Engineer: The target is an HTH (helix-turn-helix) domain-containing protein from Eubacteriales, possibly just one domain of it.

Its sequence: MTICRWFWMWQTADELLAGVEHTETKAEQAEKLILDLLADGKQMLSADIDKAAAQRGISARTVRTAKQSLGNKLISERSGTQWLLSLKTE

The starting nanobody, numbered sequentially along the chain: QVQLQESGGGLVQAGGSLRLSCAASGNILGGNMAGWYRQAPGKEREFVAAIRSDGKTDYADSVKGRFTISRDNAKNTVYLQMNSLKPEDTAVYYCASNFPDYWGQGTQVTVSS

The predicted pose of the binder on its target:
Amino acid sequence: MTICRWFWMWQTADELLAGVEHTETKAEQAEKLILDLLADGKQMLSADIDKAAAQRGISARTVRTAKQSLGNKLISERSGTQWLLSLKTE
Amino acid sequence: QVQLQESGGGLVQAGGSLRLSCAASGNILGGNMAGWYRQAPGKEREFVAAIRSDGKTDYADSVKGRFTISRDNAKNTVYLQMNSLKPEDTAVYYCASNFPDYWGQGTQVTVSS
Repeated sequence: MTICRWFWMWQTADELLAGVEHTETKAEQAEKLILDLLADGKQMLSADIDKAAAQRGISARTVRTAKQSLGNKLISERSGTQWLLSLKTE
Repeated sequence: QVQLQESGGGLVQAGGSLRLSCAASGNILGGNMAGWYRQAPGKEREFVAAIRSDGKTDYADSVKGRFTISRDNAKNTVYLQMNSLKPEDTAVYYCASNFPDYWGQGTQVTVSS
């Protein structure tokens, strides 16, 4: 029992540190991309954000996760059936 | 992730009312908005109503004054109150969330004349 607990804890910590220190995940890349695209009060259609991400090899599923992680930092305004996204000030 | 389940659809006479509910198994406002779309047979899906996390609402012109979107954050649920229903409102109504990246399975609304 004790050996299994130590083994799992050691493995988990090592995996997390290696992943965080050296390689950005696709989800992290998508979050940074959205923040960069919407920097300085810019607005973009949600679909155009998806397109920009796809050009960088970031899937629509990954972009959806990033939009959700940003949460209330994203402000939306309707444009027809689509939405213009921007970053919340303050 | 968000999973969305619509309810409250059915058959109603013109001039009647229905209330649709959308229950979520995650943060319904995970991207700042949730809303309703509809699709009639042979037509493209169209926007109906949306509500933002700050409570601001938006409506398609065809439903303004008749439909009201609201939410209950404690229940993680979004509602669409539909009054003065017309046969033209007949469609499958979809709940959607996150700009809108997450979709429910749809609930049928049929308005008879």

Where is the site?

Analyst: It spans helical residues such as Arg64, Lys67 and Gln68, strand residues such as Ser76, Arg78 and Trp83, and nearby loops. Every structure and change in binding here is computed, not measured.

Engineer: If a candidate with G30L, S53G and D101N were built, would it beat the starting design?

Analyst: Probably not; it is predicted to fall short. The edits span all three binding loops, CDR1 to CDR3, but neither design has a reliable placement on the target, so contacts cannot explain the loss.

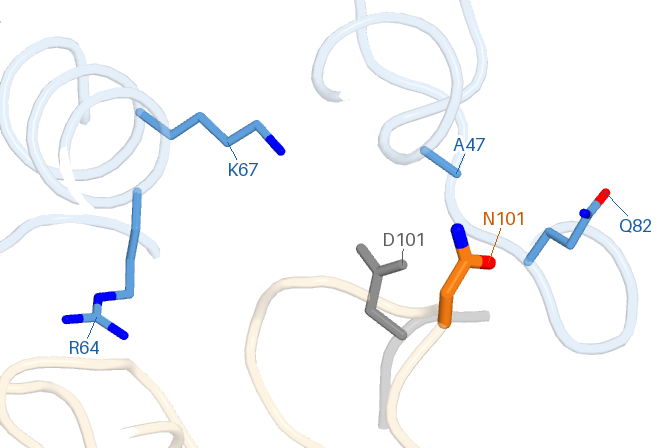
D101N near target Arg64 and Lys67, with the old side chain gray, the new one orange and target residues blue. These views use one predicted model apiece and draw its polar contacts as dashes; the discussion ignores those that don't recur across predictions.

Engineer: After D101E alone, does the binder bind more or less avidly?

Analyst: Less avidly, the prediction suggests. Glutamate keeps this CDR3 charge and adds a carbon, but the placement remains too uncertain to say why that hurts.

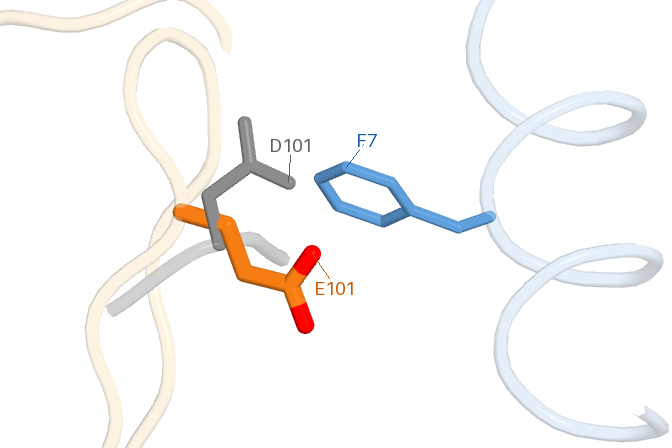
D101E near target Phe7, with the old binder laid onto the new pose.

Engineer: Does P100N retain, exceed or fall short of the starting design's binding?

Analyst: It is predicted to exceed it. The binder now has a credible pose, with Asn100 in CDR3 hydrogen-bonding to the backbone of target Thr81. Proline cannot donate a hydrogen bond and restricts the loop, so either difference may matter. This becomes the best design so far.

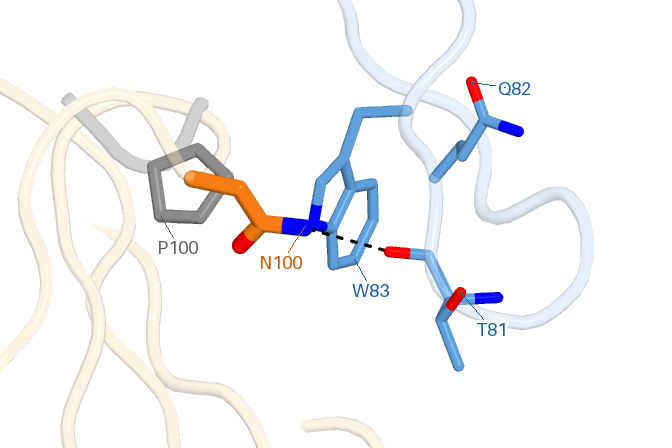
P100N with target Thr81, Gln82 and Trp83.

Engineer: With L29G added, is it a better, worse or equivalent binder?

Analyst: About equivalent, as modelled. Neither leucine nor glycine at this CDR1 position makes lasting contact. Binder Met33 gains contact with target Ser76 without evident benefit, and the edit is not kept.

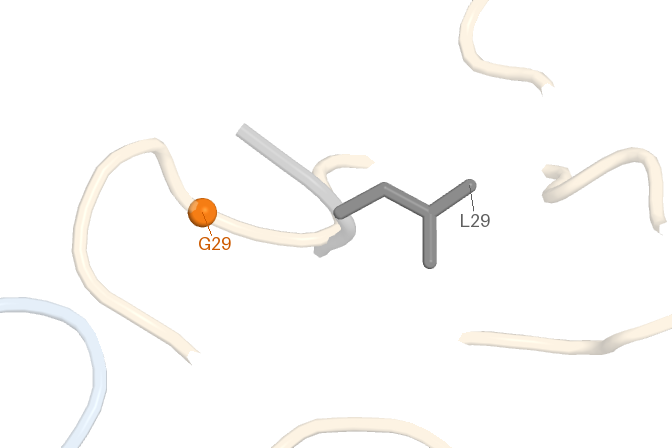
L29G, with the old binder laid onto the new pose and no target residue close enough to draw.

Engineer: Is binding enhanced by D58Y?

Analyst: No, it is predicted to diminish. Asp58 in CDR2 forms a salt bridge with target Arg78. Neutral tyrosine cannot replace that charge pairing, which may be why the pose becomes uncertain.

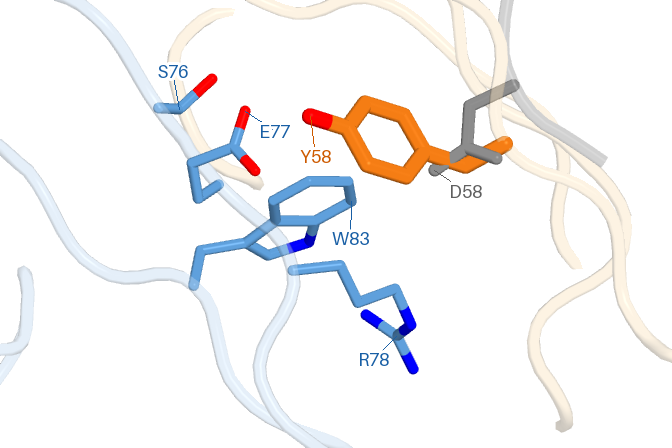
D58Y with target Ser76, Glu77, Arg78 and Trp83.

Engineer: How would Y59I, next door, change the interaction?

Analyst: It likely wouldn't, by the prediction. Binder Tyr59 only grazes target Arg78, and isoleucine makes no consistent contact, so little seems to be at stake. Tyrosine stays.

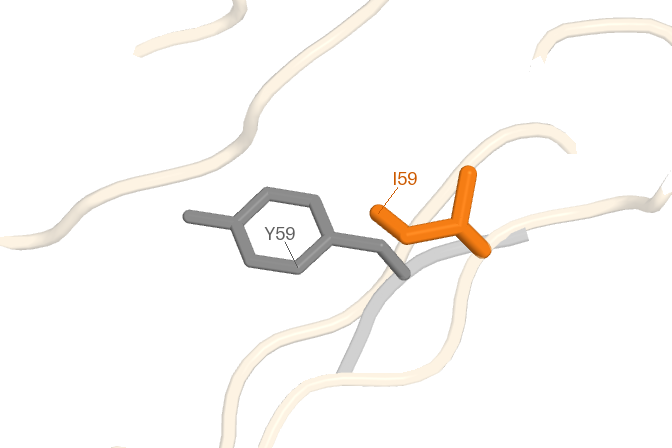
Y59I, with no target residue close enough to draw.

Engineer: Would a candidate with N32D, M33Y and F99D beat the best design so far?

Analyst: Probably not; predicted binding falls far short. In CDR1, Asn32 rests against target Gln68 and Met33 against Trp83, while Phe99 in CDR3 nestles among target Lys67, Leu74, Ser76, Trp83 and Leu85. Afterwards no placement is dependable. Putting a charge in that largely nonpolar patch is a plausible cause, though the three edits cannot be separated.

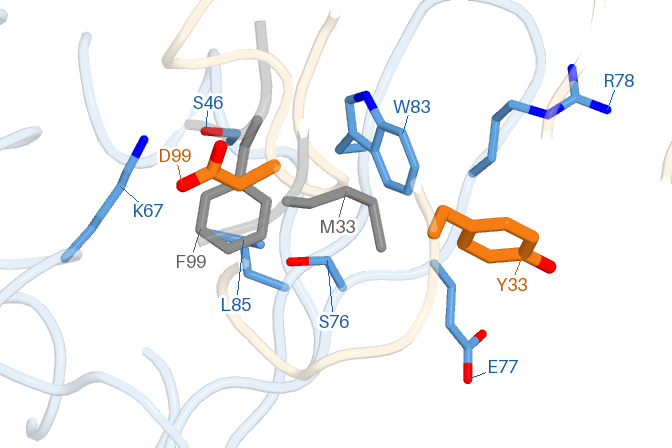
F99D and M33Y, with target residues including Lys67, Trp83 and Leu85.

Engineer: Does G31N make it bind more or less avidly?

Analyst: Apparently neither; modelled binding looks unchanged. Gly31 in CDR1 skims target Gly71, and asparagine brushes both Gly71 and Gln68. Such glancing contact seems to add little, so the edit is dropped.

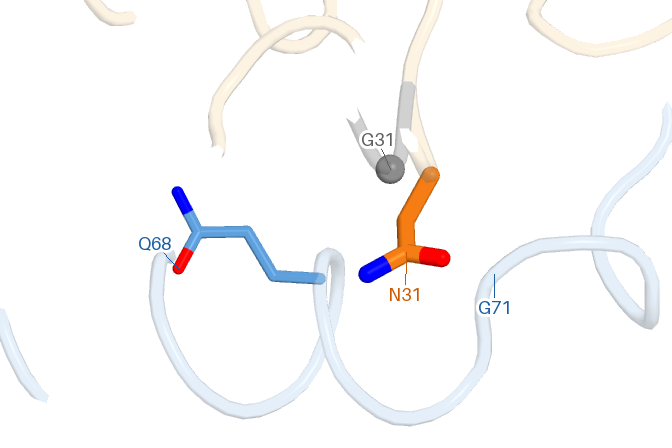
G31N with target Gln68 and Gly71.

Engineer: Do N98D, N100I and D101Y together retain, exceed or fall short of the best design so far?

Analyst: They fall short in predicted binding. Binder Asn98 and Asn100 hydrogen-bond to the backbones of target Arg64 and Thr81, respectively, and Asp101 forms a salt bridge with target Lys67, although it sits near the like-charged target Asp50. The edits remove both amides and that acid, and the pose becomes doubtful. No single edit can be blamed.

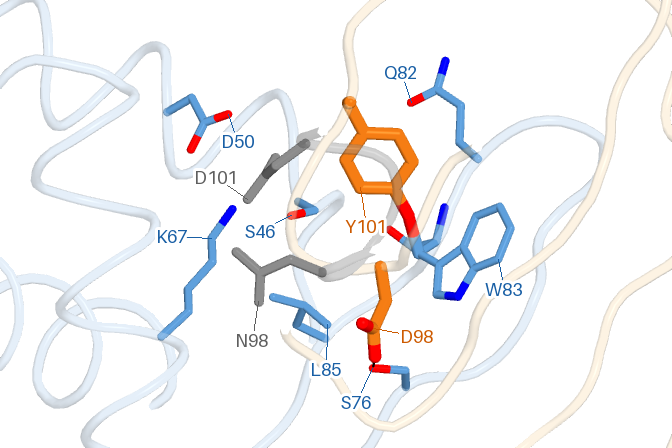
D101Y and N98D, with target residues including Asp50, Lys67 and Trp83.

Engineer: Is the D58T candidate better, worse or equivalent?

Analyst: A far worse binder, by the prediction. Threonine is small and polar but uncharged, so it cannot form the salt bridge to target Arg78, and the placement turns unreliable. That suggests tyrosine's bulk is not the whole problem here.

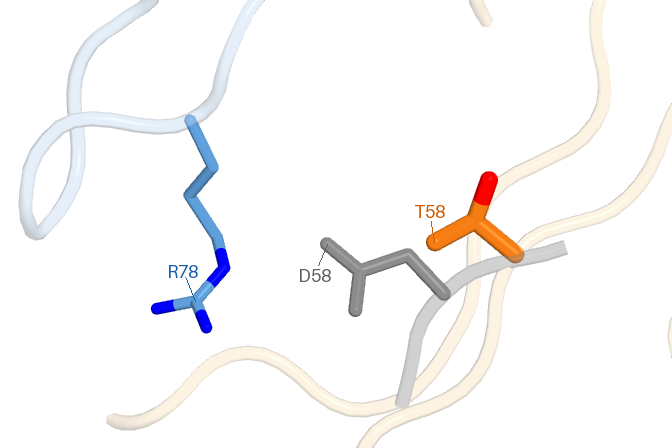
D58T with target Arg78.

Engineer: Is binding enhanced by F99E?

Analyst: No, it is predicted to be greatly diminished, with no trustworthy pose left. This edit isolates position 99. The aromatic ring probably shields target Leu74, Trp83 and Leu85 from water, whereas a carboxylate is costly to bury, even with Lys67 nearby.

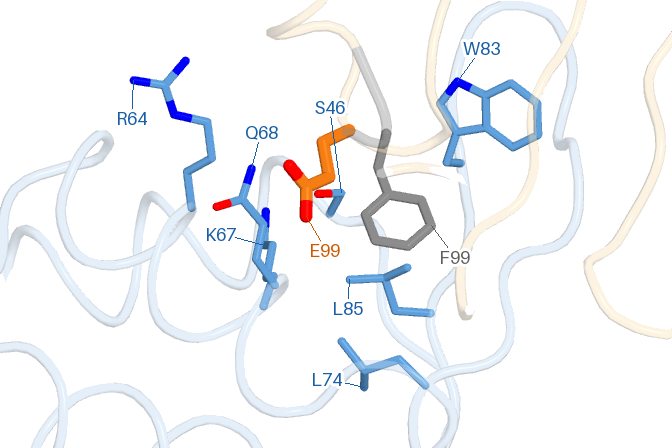
F99E, with target residues including Lys67, Leu74, Trp83 and Leu85.

Engineer: How would D58P change the interaction?

Analyst: It is expected to weaken it, again leaving the pose unresolved. Proline could strain the backbone, but what it shares with tyrosine and threonine is the lack of a negative charge for target Arg78. That is the simplest reading of all three.

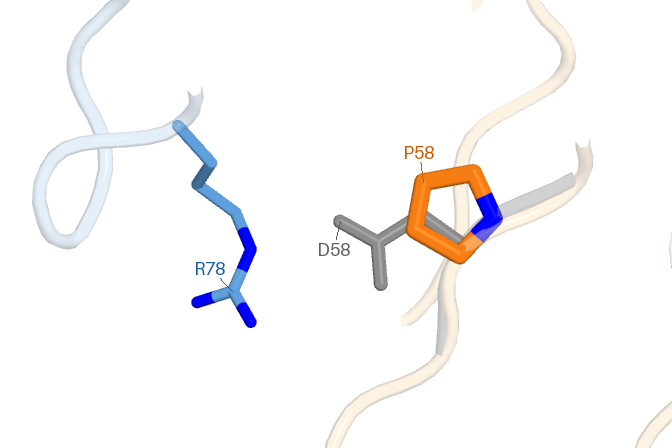
D58P with target Arg78, the variant laid onto the earlier design's pose.

Engineer: If G31T were built, would it beat the best design so far?

Analyst: Most likely yes, going by the prediction. A faint contact with target Gly71 gives way to an equally faint one with Asn72, which does not explain the gain. With asparagine neutral here, threonine's branched shape might be steadying CDR1, but that is conjecture. It joins P100N in the best design so far.

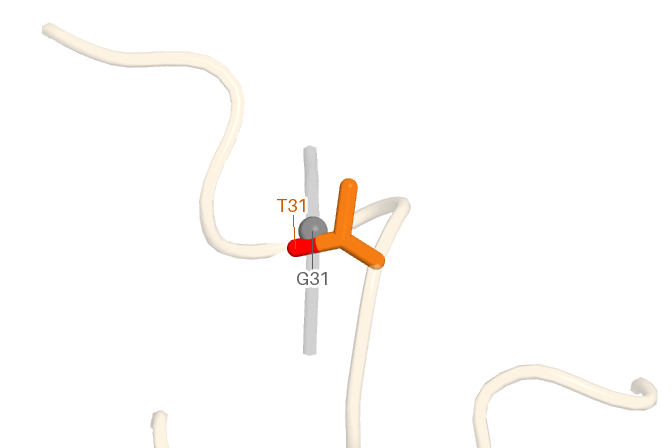
G31T, with no target residue close enough to draw.

Engineer: After I28T, N32L and D101E, does it bind more or less avidly?

Analyst: Less avidly, the model suggests. Position 28 has no stable contact either way, and Leu32 lies more firmly against target Gln68 than Asn32 does. Glu101 loses aspartate's salt bridge to target Lys67 and its contact with Arg64, yet stays near Asp50. Binder Asn98 trades its hydrogen bond to Arg64 for packing, while binder Arg52 and Phe99 gain contact with target Trp83 and Ser46, respectively. The lost polar links may outweigh the added packing, though the edits are not separated.

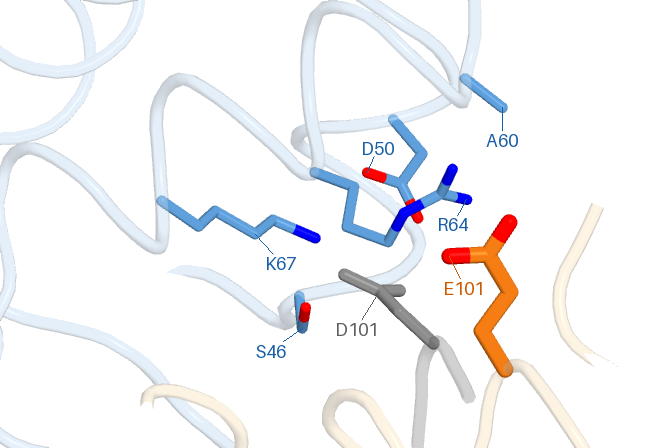
D101E, with target residues including Asp50, Arg64 and Lys67.

Engineer: Does a candidate with L29G, G30S and M33A retain, exceed or fall short of the best design so far?

Analyst: It exceeds it in predicted binding, and all three edits are kept. Gly29 and Ser30 now brush target Gln68, with Ser30 also reaching Gly71. Ala33 still touches target Trp83, which gains packing from binder Arg52 and Asn100 and a hydrogen bond from Asn100, while losing one with binder Tyr37. The smaller side chain may let neighbours close around the tryptophan. L29G alone was neutral in an earlier design, but no edit can take sole credit.

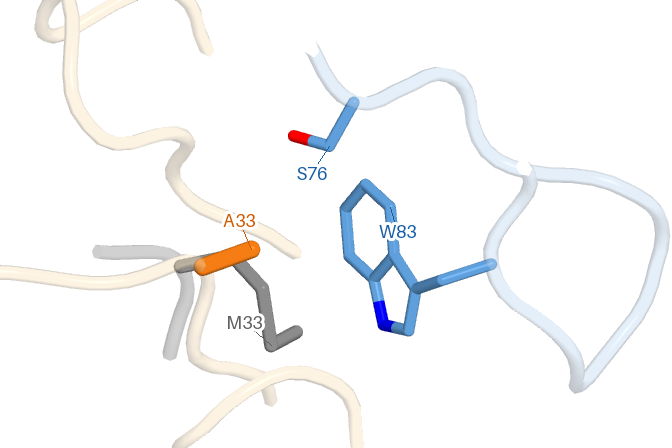
M33A with target Ser76 and Trp83.

Engineer: Is R52Q a better, worse or equivalent binder?

Analyst: Far worse, as computed. In CDR2, glutamine keeps arginine's hydrogen bond to the backbone of target Ser76 and its contact with Trp83, and even adds a hydrogen bond to Ser76. Elsewhere, binder Tyr102 loses its hydrogen bond to target Gln68. These contacts hardly explain so large a drop; arginine's charge or reach may matter. Arg52 stays.

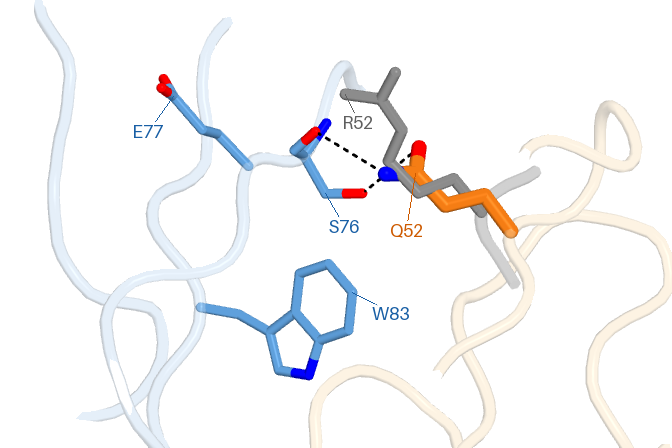
R52Q with target Ser76, Glu77 and Trp83.

Engineer: Which design is best overall?

Analyst: The one carrying L29G, G30S, G31T, M33A and P100N. It is predicted to bind far better than the start, with moderate confidence in its interface.

Its sequence: QVQLQESGGGLVQAGGSLRLSCAASGNIGSTNAAGWYRQAPGKEREFVAAIRSDGKTDYADSVKGRFTISRDNAKNTVYLQMNSLKPEDTAVYYCASNFNDYWGQGTQVTVSS

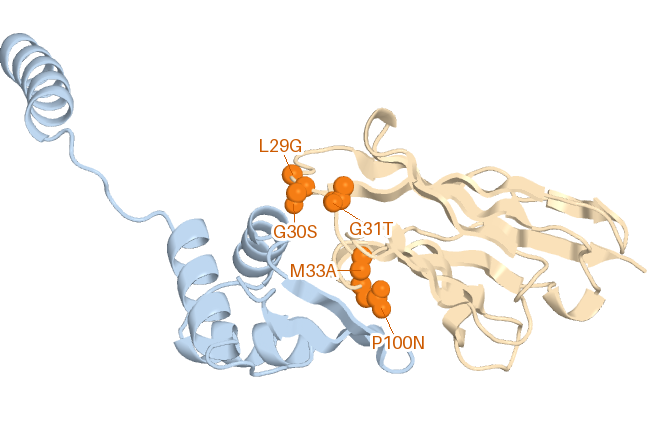
The whole final complex, target pale blue and binder pale orange, with side chains that differ from the start as orange spheres.

Engineer: What does this target want from a binder?

Analyst: The predictions favor an aromatic Phe99 against target Leu74, Trp83 and Leu85, an acidic Asp58 facing target Arg78, and a long, basic Arg52 beside target Ser76 and Trp83. They also favor Asn100, whose amide can hydrogen-bond around target Thr81 and Trp83.

Binder Asn98, Asp101 and Tyr102 supply polar links to target Arg64, Lys67 and Gln68, though their individual worth is less certain. In CDR1, threonine at 31 is favored, as are small residues at 29, 30 and 33 taken together.

The predictions argue against an acid at 99, an uncharged residue at 58, proline at 100, glutamine at 52 and lengthening Asp101 to glutamate.